Target, a recombinase (possibly a single domain) from unclassified Candidatus Absconditabacteria: MKKKKTAGPTRSKLVQKLDQVFSVYIRLLVADKDGYITCPLCGARVHWTKAHNMHFITRSVYKYRRDEKNCHAGCVKCNVILHGNYIVYTRRMQRKYGEILVDEMINDRQIMKIATSSLQEMIDHYQSMVDELKRTKGL

Starting binder, a 114-residue nanobody: QVQLQESGGGLVQAGGSLRLSCAASGSTSPFDSMGWYRQAPGKQREFVAISTDGITIYAGSVKGRFTISRDNAKNTVYLQMNSLEPEDTAVYYCNVLFNNKLYWGQGTQVTVSA

The two are predicted to dock like this:
Amino acid sequence: MKKKKTAGPTRSKLVQKLDQVFSVYIRLLVADKDGYITCPLCGARVHWTKAHNMHFITRSVYKYRRDEKNCHAGCVKCNVILHGNYIVYTRRMQRKYGEILVDEMINDRQIMKIATSSLQEMIDHYQSMVDELKRTKGL
Amino acid sequence: QVQLQESGGGLVQAGGSLRLSCAASGSTSPFDSMGWYRQAPGKQREFVAISTDGITIYAGSVKGRFTISRDNAKNTVYLQMNSLEPEDTAVYYCNVLFNNKLYWGQGTQVTVSA
Repeated sequence: MKKKKTAGPTRSKLVQKLDQVFSVYIRLLVADKDGYITCPLCGARVHWTKAHNMHFITRSVYKYRRDEKNCHAGCVKCNVILHGNYIVYTRRMQRKYGEILVDEMINDRQIMKIATSSLQEMIDHYQSMVDELKRTKGL
Repeated sequence: QVQLQESGGGLVQAGGSLRLSCAASGSTSPFDSMGWYRQAPGKQREFVAISTDGITIYAGSVKGRFTISRDNAKNTVYLQMNSLEPEDTAVYYCNVLFNNKLYWGQGTQVTVSA
């Protein structure tokens, strides 16, 4: 007889879901009414469904993995082919947020621990935002 | 440690206006987003408005009547609520996102009488 599993998803599945919904949020946030984003690094227009959630500070640094200042909708060329296009990305970050904040992000050594209950709450938060962005923009 | 304090709630007649304020402390940097949710009795908490990196998002039920604004120097977010309707009656919560965690205020009651 199989043991009854709990109803809740594993922490790993919650992290995956949160990353997915956050990526949709980032891309929809800047999409125009036709669903297109403009890559902030090269200016290419890309439909939000084909856009990538680019990370200035790498995804492995959990503190910034889902930080809106660290994440931008961009094109596959900049994110994959140009390996993030970090010379341009750094200049854009400095222009928008200033050198002090950018230096703080680059040098940050803090370890981020996130409670499992916080993961579900954040999923619900970003899902609400995605739903409203889709409704408002007709996407 | 992030702390949030809402103010500005109260009783108002339909058609009236209220301005809510929420002061946030516990960070020397501006928060990524500051926003408002509300919860009516017996209902789930629902999104009202959020101010992010220069972009605002409104729930359809409040668009055109409510205006969110922020003062980053004071880490304060405001919600100007005009043309209030009895269906706007709820406890209004501000929230901020900081370090991958949502922080919530204690809430302020808004009551709109017919």

The site is mostly helical. Target residues E121, M122, H125, M129, E132 and L133 form one stretch, with L29, K63, K69, K96, Y97 and the loop residues M112 and I114 also taking part. The starting nanobody meets them with all three CDR loops and framework residues Y37, F47 and W104. Numbering is sequential along each chain, not an antibody scheme.

Every structure and outcome here is a model's prediction, and none is a laboratory measurement. Each replacement is made in the binder and compared with the current lead, initially the starting design.

## Trial 1: S29Y

S29Y in CDR1 leaves predicted binding about the same. The serine has no steady partner, while the longer tyrosine hydrogen-bonds to target E104. That peripheral bond brings no clear benefit, and the lead keeps serine.

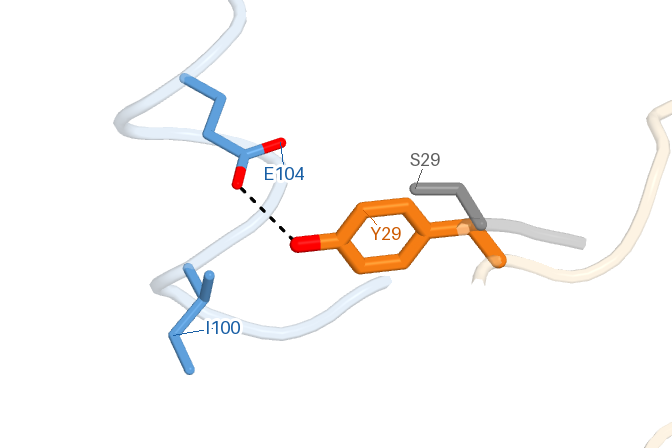
S29Y near target I100 and E104, with the old side chain gray, the new one orange and target residues blue. Throughout, dashed lines are the polar contacts of just the one model drawn; the text counts only contacts that most of the models share.

## Trial 2: F31I

With F31I in CDR1, predicted affinity is lower. Neither side chain touches the target consistently, so contacts do not explain the loss. The ring may support the loop's shape, and it stays.

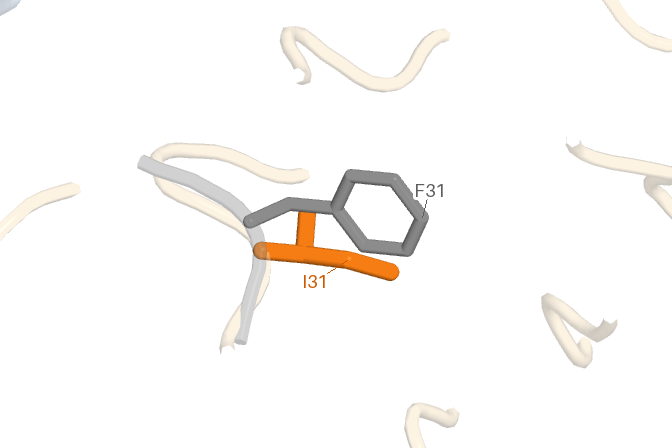
F31I, with no target residue close enough to draw.

## Trial 3: D32E

The predicted effect of D32E in CDR1 is neutral. Aspartate forms a salt bridge with target K69 but sits near the like-charged D67. Glutamate trades that bridge for a hydrogen bond to the E68 backbone and lies near both acidic side chains. Elsewhere, binder D53 loses its bridge to target K96, and binder L102 gains target M122. The lead is unchanged.

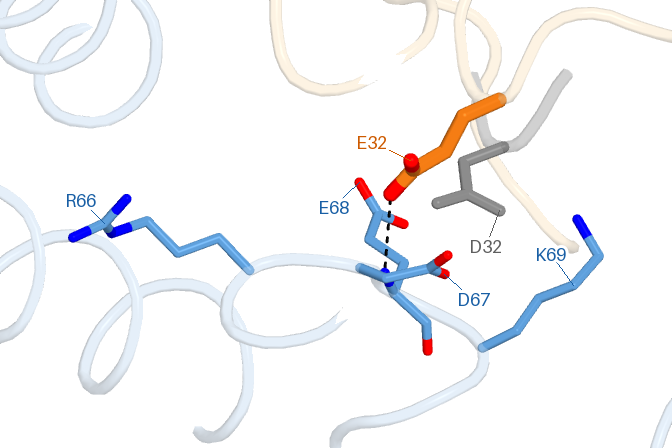
D32E beside target D67, E68 and K69.

## Trial 4: D32R

D32R makes the modelled interaction much weaker and is dropped. The binder can no longer be placed reliably. Arginine might seem suited to target D67 and E68, but it puts a long, positive side chain where aspartate paired with K69, which may repel it.

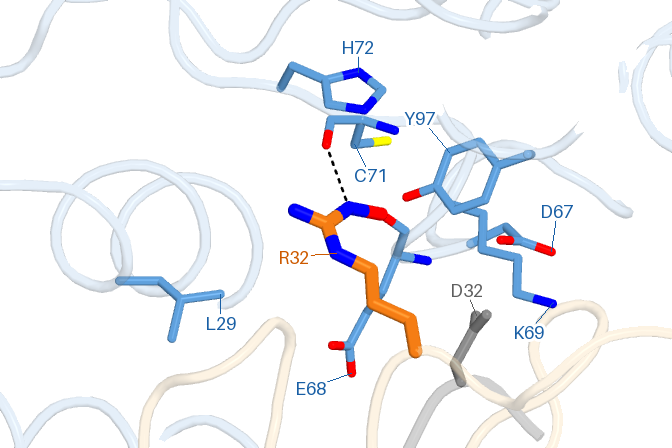
D32R among target D67, E68, K69 and Y97.

## Trial 5: N100E

Predicted binding is far weaker with N100E in CDR3. The lead's asparagine hydrogen-bonds to the target K63 backbone and rests against I114 and M122. Glutamate yields no trustworthy binding mode, perhaps because a charge is costly to bury beside those nonpolar residues.

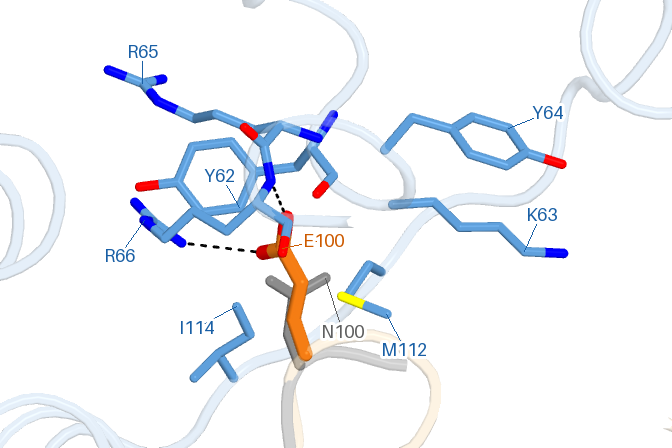
N100E near target K63, M112 and I114.

## Trial 6: N100D

N100D is also far inferior by the score, with the complex again uncertain. Aspartate is nearly the same size as asparagine, so extra length alone cannot explain both losses. The likelier causes are the charge and the missing amide, which can donate a hydrogen bond to the target backbone. Asparagine stays.

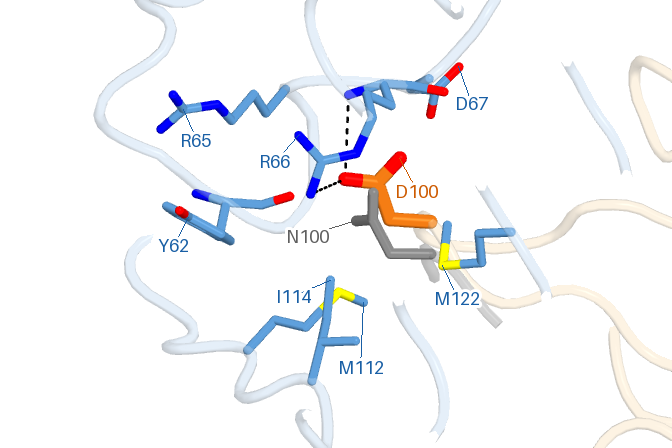
N100D near target R66, M112, I114 and M122.

## Trial 7: L102R

L102R in CDR3 has a strongly negative predicted effect and is set aside. Leucine lies against target E121 and H125, whereas the arginine variant has no dependable placement. Despite the nearby acid, this spot seems to favor nonpolar packing over a possible salt bridge.

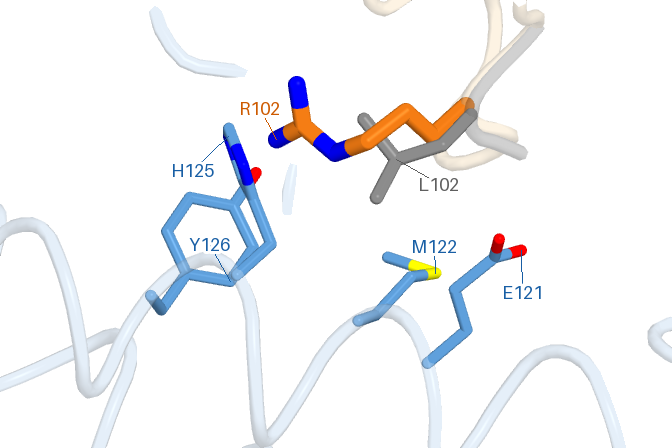
L102R laid onto the earlier design's pose, beside target E121, M122, H125 and Y126.

## Trial 8: L102F

For L102F, predicted affinity is about level. Phenylalanine preserves leucine's contacts with target E121 and H125 and adds M122. A larger hydrophobic group appears to fit without offering an advantage, so leucine remains.

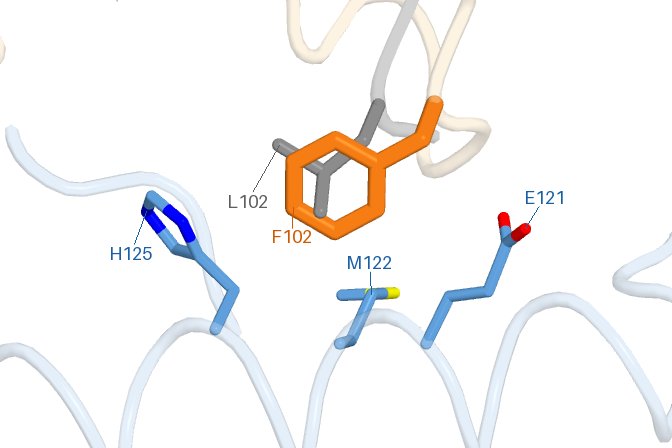
L102F against target E121, M122 and H125.

## Trial 9: L97R

The modelled interaction gets much weaker with L97R in CDR3. Leucine only grazes target M122 and Y126, yet arginine leaves the binder without a convincing position. There is probably little room for a long, charged group over that hydrophobic patch, and the lead keeps leucine.

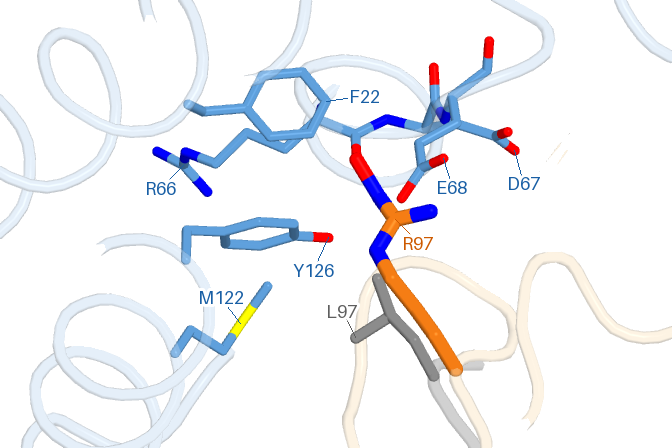
L97R near target R66, M122 and Y126.

## Trial 10: N99L

N99L in CDR3 makes little difference to predicted binding and is not kept. Leucine retains asparagine's contact with target M112 and adds K63. Binder T52 and L102 pick up target L29 and M122 respectively, while binder D53 loses its hydrogen bond to target Y97. Broader packing does not amount to a gain here.

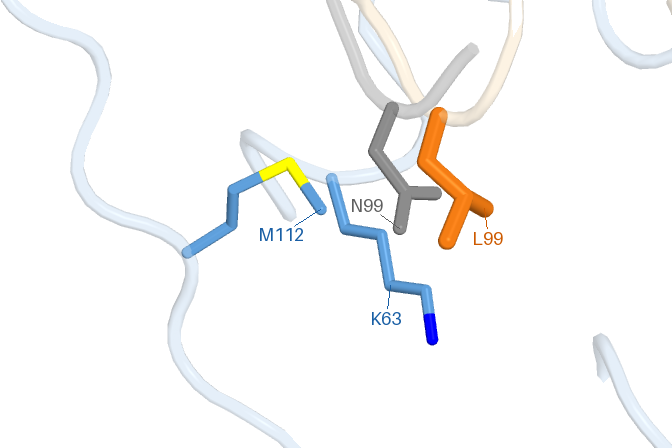
N99L beside target K63 and M112.

## Trial 11: I50G

With I50G in CDR2, predicted affinity is far lower. Isoleucine covers target M129, and without that side chain no reliable complex emerges. Glycine likely leaves a cavity and may also loosen the binder's own strand. Isoleucine stays.

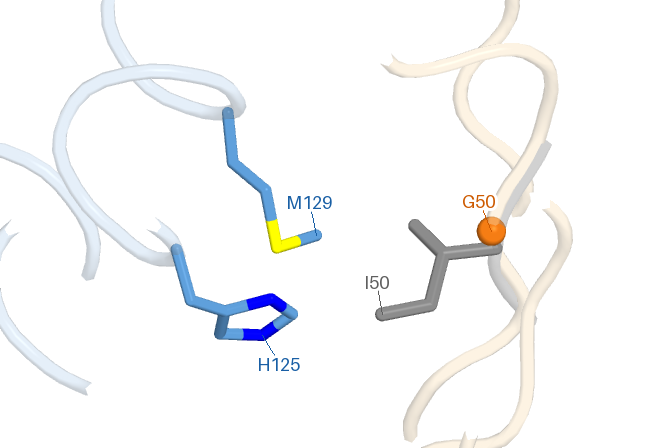
I50G near target H125 and M129.

## Trial 12: D53E

D53E in CDR2 scores about the same as the current lead and is not adopted. Aspartate bridges to target K96 and both touches and hydrogen-bonds to Y97. The longer glutamate keeps only the hydrogen bond, suggesting that the salt bridge is dispensable.

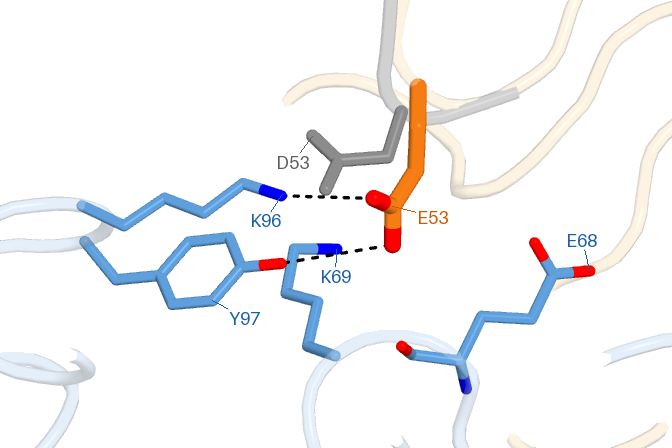
D53E near target K96 and Y97.

## Trial 13: I55T

Predicted binding is stronger with I55T in CDR2, which becomes the current lead. Both side chains touch target L29. Binder L102 gains target M122, while binder D32 and D53 lose their salt bridges. These shifts do not readily explain the gain, though a smaller, partly polar residue may suit a position between L29 and the charged E68.

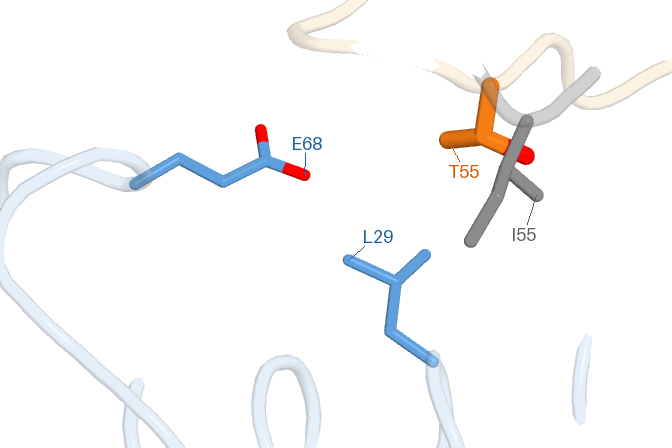
I55T near target L29 and E68.

## Trial 14: D32Y

D32Y, added to the I55T lead, has a positive predicted effect and is carried forward. Aspartate now has only its unfavorable closeness to target D67, while tyrosine lies against E68 and K69. A neutral ring plausibly suits this mixed-charge patch because it can cover both side chains without repelling either.

Elsewhere, binder L97 settles onto target M122 and Y126, and binder L102 lets go of M122. Binder D53 recovers its bridge to target K96 but loses its hydrogen bond to Y97.

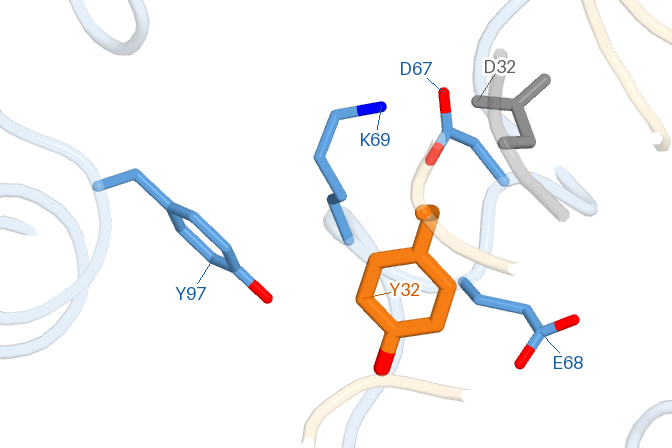
D32Y beside target D67, E68, K69 and Y97.

## Trial 15: N95G

N95G, at the base of CDR3, is far inferior by the score and is discarded. Asparagine just brushes target H125, and glycine has no steady contact. Binder L97 also loses target M122. The size of the drop suggests that asparagine helps hold the loop in place.

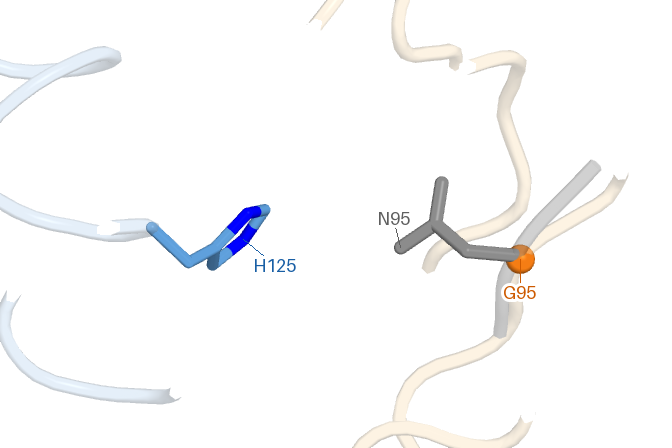
N95G near target H125.

## Trial 16: N100S

The modelled interaction gets weaker with N100S. In this lead, asparagine bonds to the target K63 backbone and nestles against M112, I114 and M122. Serine only skims all four, apparently too short to fill the space. A new hydrogen bond from binder T52 to target E68 does not compensate, and asparagine stays.

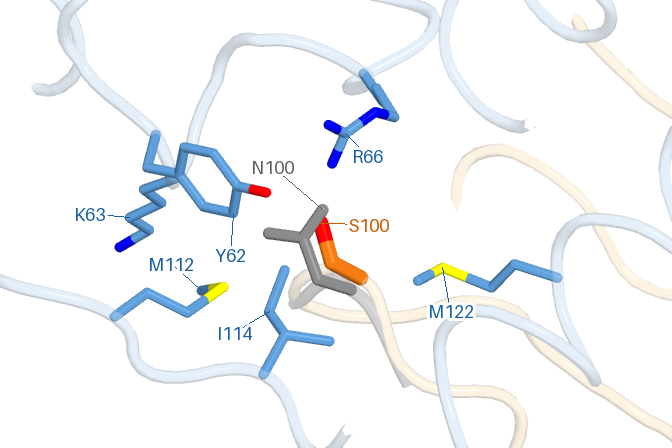
N100S near target K63, M112, I114 and M122.

## Trial 17: F98H

F98H in CDR3 leaves predicted affinity essentially unchanged. Neither ring engages the target steadily, which fits the tolerance for a more polar one. The lead keeps phenylalanine.

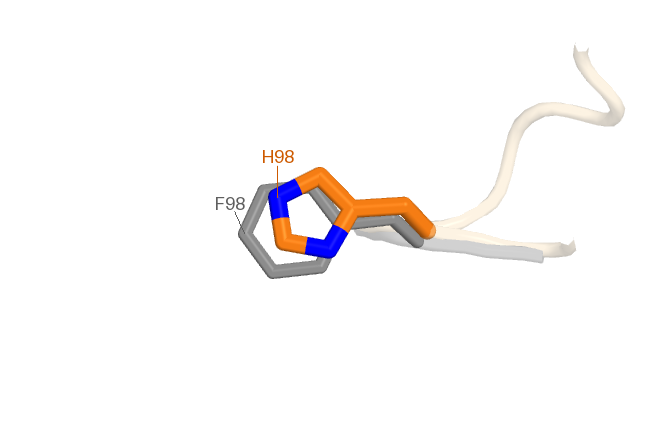
F98H, with no target residue within drawing range.

## The resulting design

The best design is I55T+D32Y, with a confidently modelled interface and predicted binding far stronger than at the start.

Final sequence: QVQLQESGGGLVQAGGSLRLSCAASGSTSPFYSMGWYRQAPGKQREFVAISTDGTTIYAGSVKGRFTISRDNAKNTVYLQMNSLEPEDTAVYYCNVLFNNKLYWGQGTQVTVSA

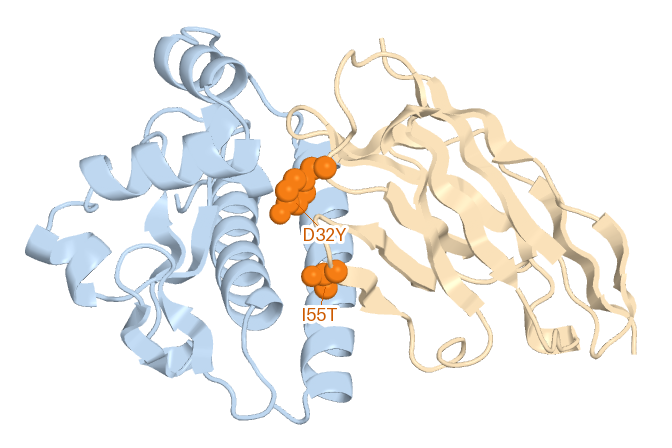
The whole final complex, with the target pale blue, the binder pale orange and side chains that differ from the start as orange spheres.

## What this target wants

The predictions favor a hydrophobic center, with binder I50 on target M129, L97 over M122 and Y126, and leucine or phenylalanine at binder position 102 against E121 and H125. Asparagine is preferred at binder position 100, where it combines a backbone hydrogen bond with close packing. Binder N95 and F31 are worth keeping despite little or no direct contact.

Around that center, the predictions favor tyrosine at binder position 32, against target E68 and K69, and threonine at 55, beside L29. Binder Y37, R45, F47, I57 and G60 also meet the target between E121 and L133, but their contributions are untested. Binder positions 29, 53, 98 and 99 tolerate the replacements tried without benefit.

The changes to avoid in the binder are arginine at 32, 97 or 102, an acid or serine at 100, glycine at 50 or 95, and isoleucine at 31. In these models, a close fit of uncharged side chains appears to matter more than an individual salt bridge.